# Reading a Nanobody Interface on SPT4, Trial by Trial

A tryptophan, exposed on a helix, sits at the heart of the site studied here. Broad, flat and aromatic, it offers a binder a large greasy surface with one polar N–H at its edge. The target is the transcription elongation factor SPT4 from Enterocytozoonidae, and the binder is a nanobody, a single antibody domain that makes contact mainly through three loops, CDR1, CDR2 and CDR3.

Target sequence: MERANKSRNRACLNCAIILPSEKFKKEGCPNCPYLNLNKGRNTEAATSNIFSGQIYLLNPSKSWIAKWQRNKDCAPGFYAITVDGDLPDEFILAVEKQGMEYINRTHSFSL
Starting binder sequence: EVQLVESGGGLVQPGGSLRLSCAASGYTGTFFLMGWYRQAPGKGREFVAAILSIGITFYADSVKGRFTISRDNSKNTVYLQMNSLRAEDTAVYYCAAGDGENADFEYWGQGTQVTVSS

Predicted structure:
């Protein structure tokens, strides 16, 4: 396993994509560029290392699971079913300015 | 040819319990996604519960805490334990399943009637 990526993986608190911390810090979140995770200490603030239920979404737009998890418009990749943590207010505001709703992912979604 | 066959429906009093089963035949391998939908008279088909082959479960708000979905991967069989039944649970219950990566519900059963009435 290259560089213990699994032990350094984090999940985005907004979209639940699972990536190595280094990738968030270098490139930001591929689904949430407006959060600017690649700047300052934003990766630590807006991602979590406590997550569960890793699944791979090949075609999120066609996936029932992605619909449930509100990931249909997201990039293909690995996603957590739950992500433990609260997105700080400044990031929630950025999500809402995109016309989207932030939903905390600490617990399983309801329809 | 894939076929899903539901069983276990029936008439029950409010507060009672039923256990639905759905057995799949004609499918090689393990369905990634299995679940239950229901349709009451005059209403659209609504989601009830789903379970992944890796054991992760999903529930509609209206049934959470009362219904439990489970599965036996070796038999491609899904179950729905329904407790504390209410009149509004009256519906035809449909088994559904999907295969492949990022599966959607592609296969459907014929349905089994559940009636909750005093």
């Amino acid at each position: 396993m290259e560089r213990a990526n699994k032990s350094r993986n984090r999940a985005c608190l907004n979209c639940a994509i699972i990536l190595p911390s280094e990738k968030f810090k270098k490139e930001g979140c591929p689904n949430c560029p407006y959060l600017n995770l690649n700047k300052g200490r934003n990766t630590e603030a807006a991602t979590s290392n406590i997550f569960s239920g890793q699944i791979y979404l090949l075609n999120p737009s066609k996936s029932w699971i992605a619909k449930w998890q509100r990931n249909k418009d997201c990039a293909p990749g690995f996603y957590a079913i739950t992500v433990d943590g609260d997105l700080p207010d400044e990031f929630i505001l950025a999500v809402e300015k995109q016309g989207m709703e932030y939903i905390n992912r600490t617990h399983s979604f309801s329809l | 040819e894939v076929q899903l066959v539901e069983s276990g429906g029936g008439l029950v009093q409010p507060g009672g319990s039923l256990r639905l089963s759905c057995a799949a035949s004609g499918y090689t391998g393990t369905f990634f996604l299995m679940g239950w939908y229901r349709q009451a008279p005059g209403k659209g088909r609504e989601f009830v519960a789903a379970i992944l082959s890796i054991g992760i479960t999903f529930y509609a708000d209206s049934v959470k805490g009362r219904f439990t979905i489970s599965r036996d991967n070796s038999k491609n069989t899904v179950y729905l334990q329904m407790n504390s039944l209410r009149a509004e649970d009256t519906a035809v219950y449909y088994c559904a399943a999907g295969d492949g990566e990022n599966a959607d519900f592609e296969y459907w059963g014929q349905g089994t009637q559940v009636t909750v009435s005093s």

Residues are numbered sequentially along each chain, not by an antibody scheme. Every structure and every verdict on binding below is a computer prediction, not a measurement; whether any of these designs really binds is unknown.

The tryptophan is target Trp64. In the starting model, binder Leu33 (CDR1), Phe47 (framework), Ala50 and Phe58 (CDR2) and Phe105 (CDR3) all pack against it, and binder Tyr37 hydrogen-bonds to it. Around it lie target Ile65, Trp68 and Ile81, all hydrophobic. At the rim, binder Asp61 and Lys64 hydrogen-bond to target Ser110. Each trial changes two binder residues in the best design so far, called the reference.

## Trial 1

Q: In CDR2, Phe58→Leu replaces a ring that packs on target Trp64, Trp68 and Ile81. In CDR3, Asp104→Tyr replaces an acid that only grazes Lys62 and Trp64. What happens to the complex?

A: The pair ranks far worse, and the starting design remains the reference. The model finds no reliable placement for either new side chain. Leucine is smaller than phenylalanine and has no ring, so it probably covers the two tryptophans less well, though the Asp104 swap may share the blame.

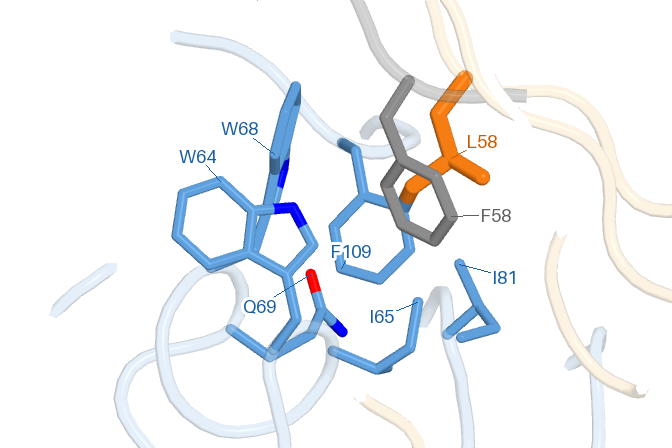
Close-up of binder Phe58→Leu near target Trp64, Trp68 and Ile81, with the old side chain in gray, the new one in orange and the target's residues in blue. Dashes in these pictures mark polar contacts in a single prediction; the text counts only contacts that most of the models share.

## Trial 2

Q: Leu33→Lys, in CDR1, changes a residue packed on target Trp64. Ile54→Leu, in CDR2, changes one in slight contact with Gln54 and Ile55. Does the interface accept them?

A: These swaps are predicted to weaken binding by a large margin, so the reference stands. Neither new residue is placed with confidence. Lysine's positive charge is probably costly to bury in a greasy patch, but the trial cannot separate its effect from that of the leucine.

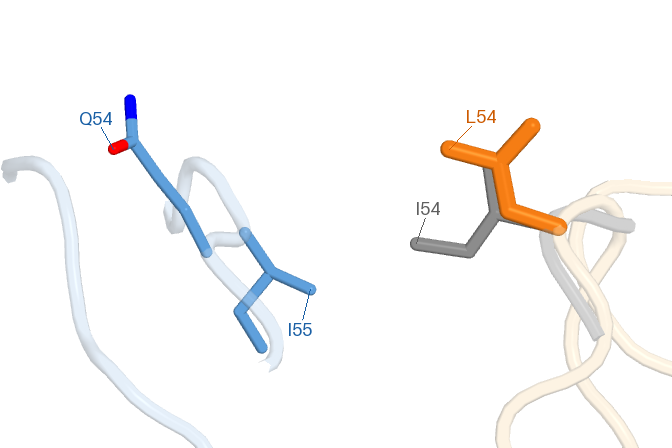
Close-up of binder Ile54→Leu beside target Gln54 and Ile55, with the variant laid onto the earlier design's pose.

## Trial 3

Q: Phe58 returns, this time as Phe58→Trp, again giving up a ring packed on target Trp64, Trp68 and Ile81. Glu101→Ile, in CDR3, replaces an acid that brushes Leu58. Is a larger aromatic an improvement?

A: The variant ranks worse, and the reference is unchanged. Its contacts cannot be read, because neither residue settles into a trustworthy position. Tryptophan keeps the aromatic character but is bulkier, so the space around position 58 may be limited; the isoleucine could also contribute.

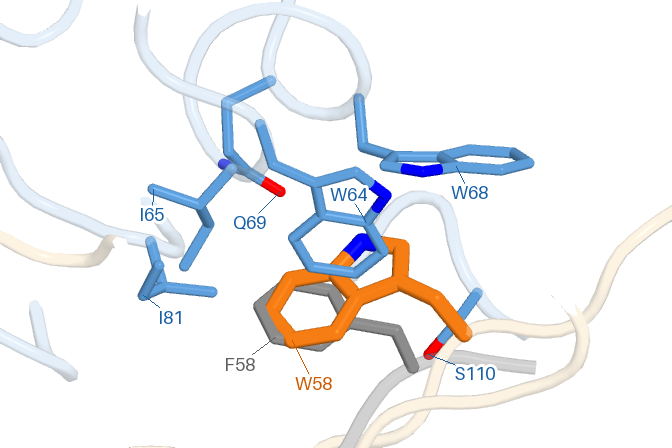
Close-up of binder Phe58→Trp near target Trp64, Trp68 and Ile81.

## Trial 4

Q: Tyr59→Phe, in CDR2, removes a hydroxyl from a ring that lightly touches target Trp68. Glu101→Pro, in CDR3, removes the acid near Leu58. What do these two do together?

A: Together they are predicted to bind more tightly, and this design becomes the reference. Phe59 now lightly touches Trp68, Ser110 and Leu111, while the backbone of Pro101 hydrogen-bonds to Ser63. Elsewhere, binder Phe58 reaches Ile65, Asn102 hydrogen-bonds to the backbone of Asn59, and Asp104 forms a salt bridge with Lys67. Phe32 gives up Ile65 and Ile56 gives up Gly53. The added polar contacts may outweigh those losses, but the credit cannot be divided between the swaps.

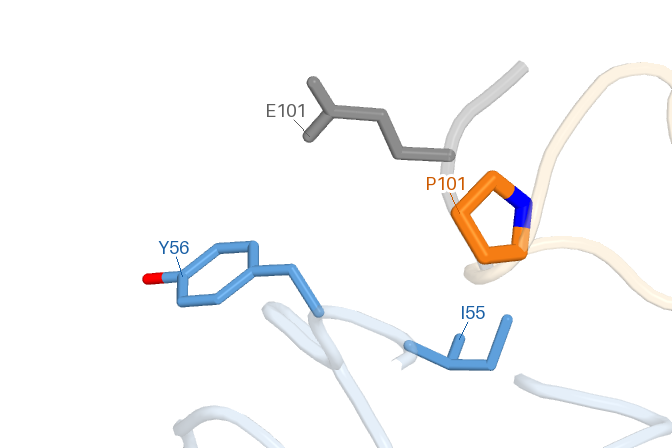
Close-up of binder Glu101→Pro near target Ile55 and Tyr56, with the old binder laid onto the new pose.

## Trial 5

Q: Two neighbors in CDR3 change. Asn102→Lys replaces a side chain that packs on target Leu57 and Leu58 and hydrogen-bonds to the backbone of Leu58 and Asn59. Ala103→Pro alters a residue whose backbone pairs with that of Trp64. Can the loop keep its grip?

A: The modelled interaction gets much weaker, so the reference stays. No dependable position emerges for either residue. Proline lacks a backbone N–H, which may disturb the pairing with Trp64, and lysine is longer than asparagine and charged. Either could be responsible.

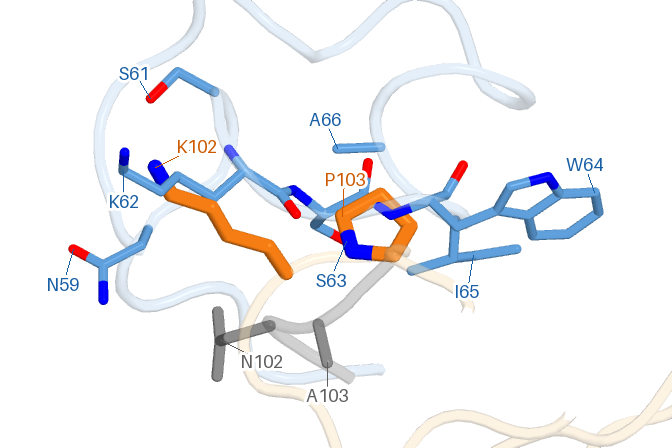
Close-up of binder Asn102→Lys and Ala103→Pro near target Asn59, Ser63 and Trp64, with the variant laid onto the earlier design's pose.

## Trial 6

Q: Ala103→Tyr puts a large ring where a small residue pairs, backbone to backbone, with target Trp64. Phe105→Tyr, also in CDR3, adds a hydroxyl to a ring packed on the same tryptophan. Do more aromatic atoms help?

A: The double swap is predicted to destabilize the complex severely, and the reference does not move. The new contacts remain unresolved. The likelier strain is size at position 103, where alanine leaves little bulk to fit, but the added hydroxyl at 105 is not cleared.

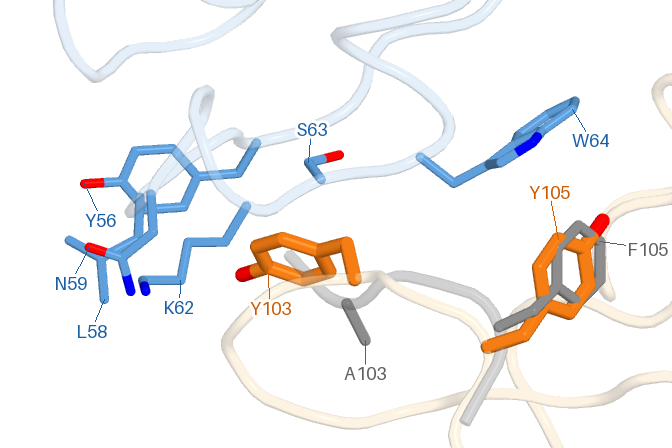
Close-up of binder Ala103→Tyr and Phe105→Tyr near target Lys62, Ser63 and Trp64, with the variant laid onto the earlier design's pose.

## Trial 7

Q: Ser53→Thr, in CDR2, alters a residue with no lasting target contact. Pro101→Glu, in CDR3, restores the original acid in place of a proline whose backbone hydrogen-bonds to target Ser63. Does the acid do as well here?

A: This version ranks worse, leaving the reference in place. Thr53 still makes no lasting contact, while Glu101 merely brushes Leu58 and the bond to Ser63 is gone. Binder Asn102 also loses its packing on Leu57 and its hydrogen bond to the backbone of Leu58, and Phe58 leaves Ile65. New packing by Phe32 and Ala103 on Ile65, and by Ile56 on Gly53, seems not to compensate. The lost polar contacts are a plausible cause.

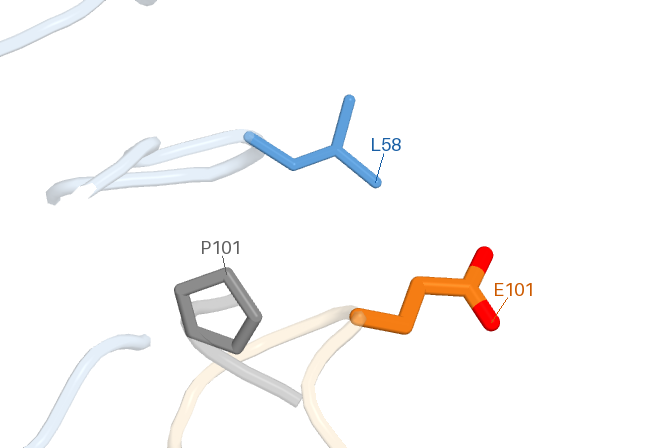
Close-up of binder Pro101→Glu near target Leu58, with the old binder laid onto the new pose.

## Trial 8

Q: Leu52→Met, in CDR2, changes a side chain in faint contact with target Ile55. Pro101→Asn changes the CDR3 residue whose backbone bonds to Ser63. Are these mild substitutions tolerated?

A: They rank far worse, and the reference is kept. With no trustworthy placement for Met52 or Asn101, the contacts don't explain the size of the drop. Methionine is hydrophobic like leucine, so a simple change of polarity cannot account for that half of the pair.

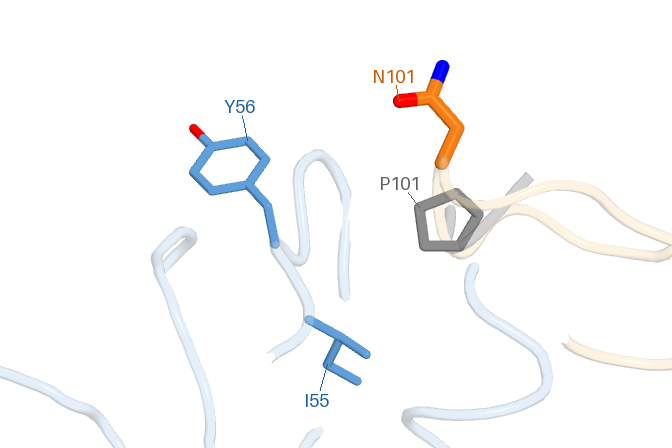
Close-up of binder Pro101→Asn near target Ile55 and Tyr56.

## Trial 9

Q: Ile56→Ser, in CDR2, shrinks a greasy side chain packed on target Ile81. Ala103→Ser, in CDR3, adds a small hydroxyl where the backbone pairs with Trp64. Is anything gained by two serines?

A: The modelled interaction gets far stronger, and the design carrying both serines is the new reference. Ser56 still packs on Ile81, and Ser103 keeps the backbone pairing. Nearby, binder Ile54 now packs on Gly53 and Phe58 on Ile81. Serine is small enough to fit at both positions, but these modest contact changes don't explain so large a gain.

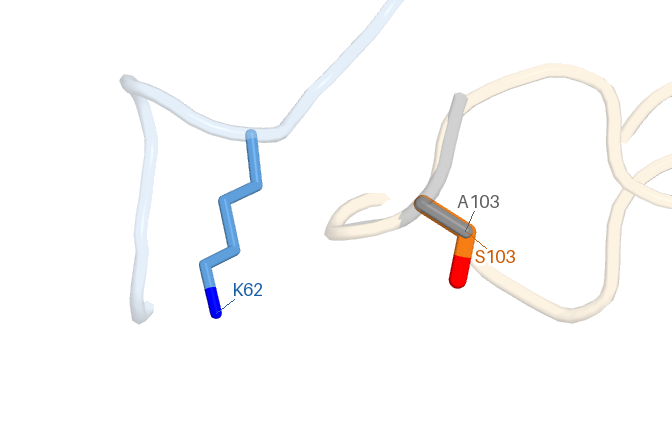
Close-up of binder Ala103→Ser near target Lys62.

## Trial 10

Q: Ile54→Leu appears again in CDR2, now at a residue packed on target Gly53. Ser103→Leu, in CDR3, enlarges the residue whose backbone pairs with Trp64. Will the greasier pair hold on?

A: A large loss of affinity is predicted, and the reference survives. The model commits to no position for either leucine. At 103, a bulky, nonpolar side chain replaces a small polar one, and crowding is a reasonable suspicion; Leu54 may contribute too.

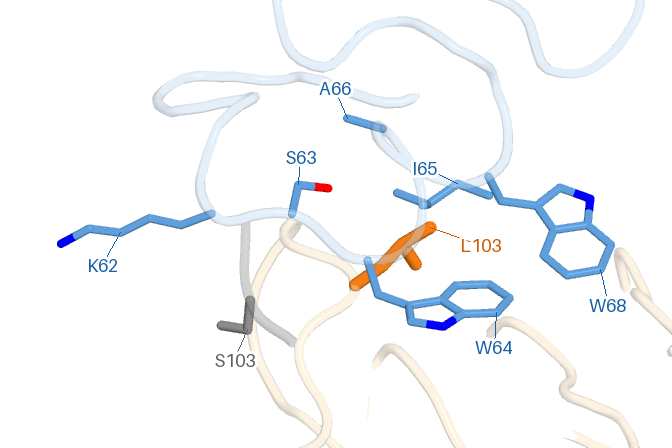
Close-up of binder Ser103→Leu near target Ser63, Trp64 and Ile65, with the variant laid onto the earlier design's pose.

## Trial 11

Q: Asn102→Asp, in CDR3, exchanges an amide for an acid at a side chain that packs on target Leu57 and Leu58 and hydrogen-bonds to the backbone of Leu58 and Asn59. Phe105→Trp widens the ring packed on Trp64. What follows?

A: The pair is predicted to stabilize the complex, and it becomes the reference. Asp102 keeps both hydrogen bonds and adds packing on Asn59; Trp105 still packs on Trp64. Binder Leu52 gains Ile81, while Asp104 no longer packs on Trp64. Tryptophan's larger aromatic face may suit its partner, but neither swap was tried alone.

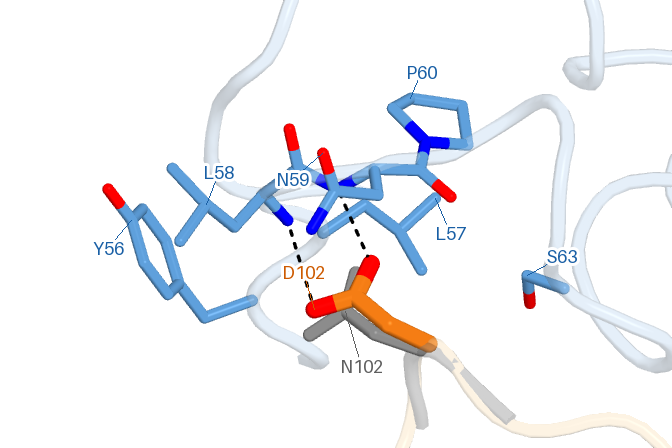
Close-up of binder Asn102→Asp near target Leu57, Leu58 and Asn59.

## Trial 12

Q: Leu52→Tyr, in CDR2, puts a polar-tipped ring where leucine packs on target Ile65 and Ile81. Ser103→Ala, in CDR3, removes the hydroxyl from the residue paired with Trp64. Which way does the ranking go?

A: Down, and by a large step: the variant ranks far worse, so the reference holds. Neither residue can be located with confidence. Alanine served at 103 in earlier references, which makes the bigger, more polar Tyr52 the likelier problem, though not a proven one.

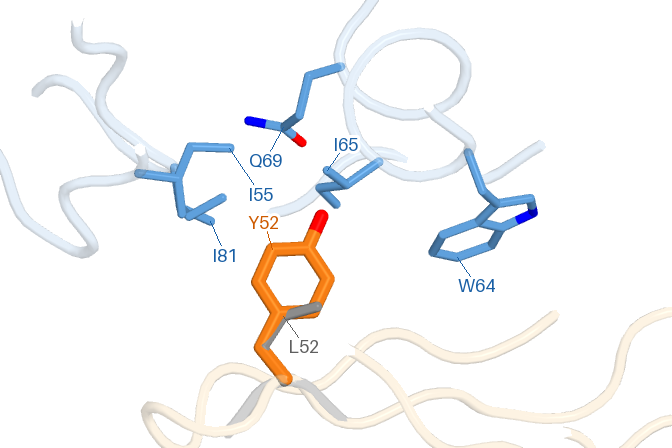
Close-up of binder Leu52→Tyr near target Ile55, Ile65 and Ile81, with the variant laid onto the earlier design's pose.

## Trial 13

Q: In CDR3, Pro101→Leu alters the residue whose backbone hydrogen-bonds to target Ser63. Asp102→Met replaces the acid that packs on Leu57, Leu58 and Asn59 and bonds to the backbone of Leu58 and Asn59. Can greasy side chains take over?

A: Binding is predicted to be much weaker, and the reference remains. Leu101 only skims Leu58, and Met102 packs on Asn59 alone. The hydrogen bonds from both positions disappear, as does packing on Ile81 by binder Leu52 and Ser56. Methionine's nonpolar side chain is a poor substitute for aspartate's hydrogen bonds, which probably accounts for part of the loss.

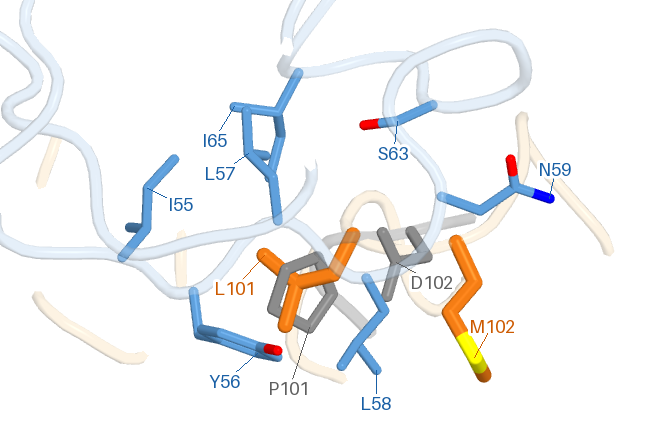
Close-up of binder Pro101→Leu and Asp102→Met near target Leu57, Leu58, Asn59 and Ser63.

## Trial 14

Q: Ser56→Gln, in CDR2, lengthens a polar side chain packed on target Ile81. Asp102→Ser, in CDR3, shortens the one that packs on Leu57, Leu58 and Asn59 and hydrogen-bonds to the backbone of the last two. Is keeping polarity enough?

A: The complex is predicted to be far less stable, and the reference is retained. Gln56 stays on Ile81 and gains a hydrogen bond to Ser108. Ser102 keeps its hydrogen bonds and its packing on Leu58 and Asn59 but loses Leu57. Binder Leu52 also leaves Ile81, and Lys64 drops its bond to Ser110. Serine's smaller size and missing charge may matter, yet the surviving contacts leave much of the fall unexplained.

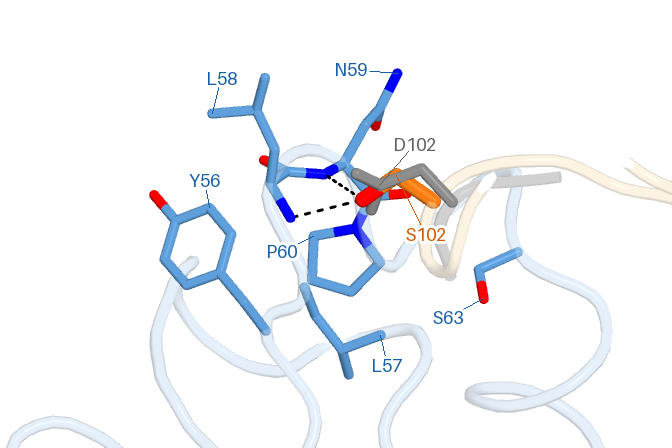
Close-up of binder Asp102→Ser near target Leu57, Leu58 and Asn59.

## Trial 15

Q: Phe58→Leu comes back in CDR2, where the ring now packs on target Trp64, Ile65, Trp68 and Ile81. Its new companion is Pro101→Tyr, at the CDR3 residue whose backbone bonds to Ser63. Does the changed setting rescue leucine?

A: It ranks far worse, and the reference is untouched. No firm contacts can be assigned to Leu58 or Tyr101. The loss of an aromatic ring beside two tryptophans again fits the result, with Tyr101 a possible accomplice.

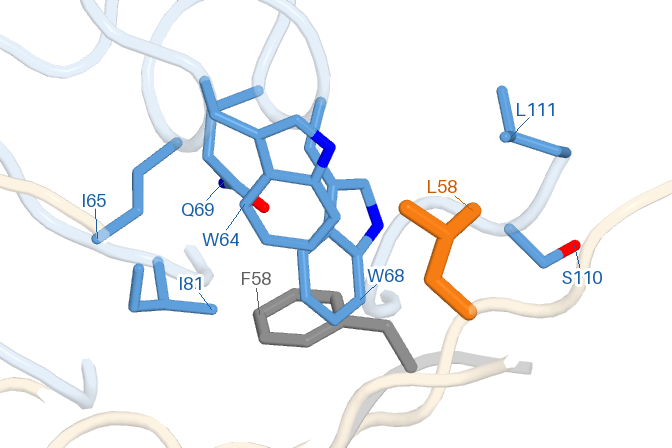
Close-up of binder Phe58→Leu near target Trp64, Ile65, Trp68 and Ile81.

## Trial 16

Q: Thr57→Asn, in CDR2, changes a residue that just reaches target Ser108. Pro101→Ile, in CDR3, changes the one whose backbone bonds to Ser63. Is either position forgiving?

A: The two swaps are predicted to weaken binding greatly, so the reference carries on. Both side chains lack a dependable placement, and the contacts cannot say which did the harm. Isoleucine's greasiness, at least, brings no visible benefit.

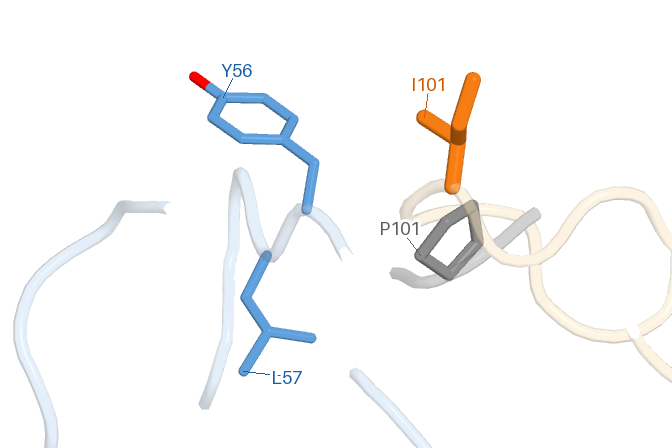
Close-up of binder Pro101→Ile near target Tyr56 and Leu57.

## Trial 17

Q: Leu52→Phe, in CDR2, sets a ring where leucine packs on target Ile65 and Ile81. Pro101→Tyr, in CDR3, again alters the residue whose backbone bonds to Ser63. Does an aromatic without a hydroxyl fit at 52?

A: The model expects far weaker binding, and the reference stays put. Neither ring finds a convincing position. Phenylalanine is hydrophobic but larger than leucine, so size may be the difficulty at 52, unless Tyr101 is the cause.

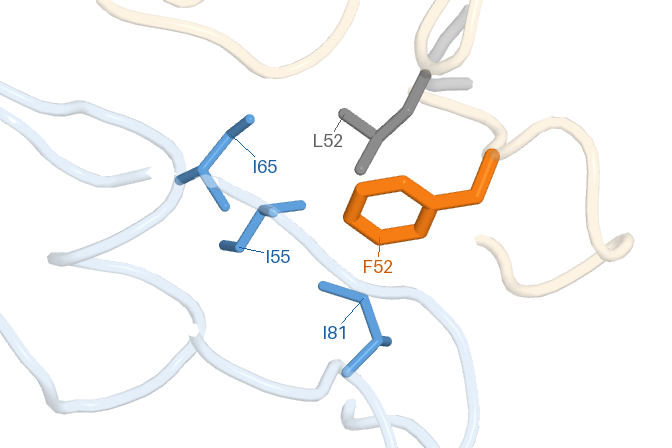
Close-up of binder Leu52→Phe near target Ile55, Ile65 and Ile81.

## Trial 18

Q: Ser56→Phe, in CDR2, puts a large ring where serine packs on target Ile81. Ser103→Asp, in CDR3, adds a charge where the backbone pairs with Trp64. What is the net effect?

A: The ranking is essentially level, and the reference is kept. Phe56 packs on target Ser52, Gly53, Ile81 and Thr82, and Asp103 preserves the backbone pairing. The wider hydrophobic contact brings no predicted net gain; a hidden cost from either swap is possible, but the contacts don't show one.

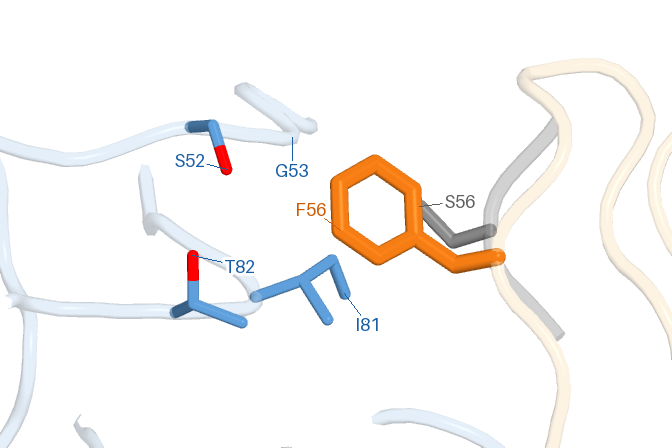
Close-up of binder Ser56→Phe near target Ser52, Gly53, Ile81 and Thr82.

## The Overall Best

The reference set in trial 11 is the overall best, and it ranks far better than the starting design. It carries Ile56→Ser, Tyr59→Phe, Glu101→Pro, Asn102→Asp, Ala103→Ser and Phe105→Trp, and its interface is modelled with confidence.

Final binder sequence: EVQLVESGGGLVQPGGSLRLSCAASGYTGTFFLMGWYRQAPGKGREFVAAILSIGSTFFADSVKGRFTISRDNSKNTVYLQMNSLRAEDTAVYYCAAGDGPDSDWEYWGQGTQVTVSS

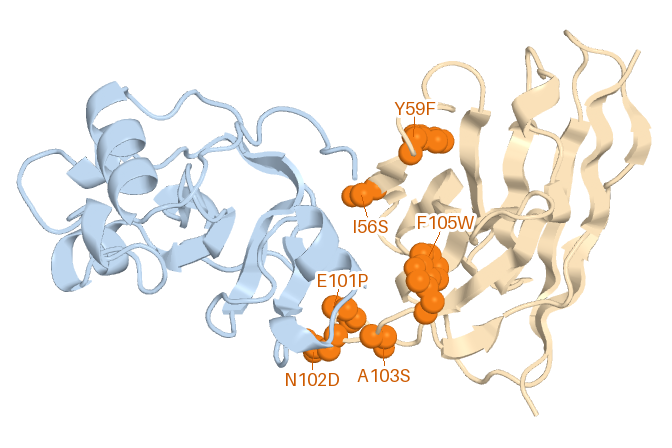
The whole final complex, with the target in pale blue, the binder in pale orange and the side chains that differ from the start as orange spheres.

## What This Target Wants from a Binder

The predictions favor a hydrophobic, largely aromatic cover over target Trp64. Binder Leu33, Phe47, Ala50, Phe58 and Trp105 supply it in the final model. Position 58 favors phenylalanine: leucine falls far behind twice and tryptophan ranks worse, though always alongside another swap. At 33, a lysine is best avoided, with the same caution.

Position 52 favors leucine, facing target Ile65 and Ile81. Methionine, tyrosine and phenylalanine all accompany large losses, never alone. Isoleucine is the safer choice at 54, since leucine there shares in two large losses.

In CDR3, position 102 favors a short side chain that hydrogen-bonds to the backbone of target Leu58 and Asn59 while packing beside them. Aspartate does this in the best design and asparagine in earlier ones; lysine, methionine and serine appear in much weaker variants. Position 103 favors a small residue whose backbone pairs with Trp64. Serine and alanine both serve, aspartate holds level beside Phe56, and proline, tyrosine and leucine look risky. Proline is favored at 101, where its backbone bonds to Ser63; every replacement tried there ranks lower, always with a partner swap.

Position 56 is more permissive: serine and phenylalanine rank about level in their respective pairings, while glutamine's poor showing is tangled with the change at 102. At the rim, the final model keeps binder Asp61 and Lys64 hydrogen-bonded to target Ser110, so polar side chains suit that edge.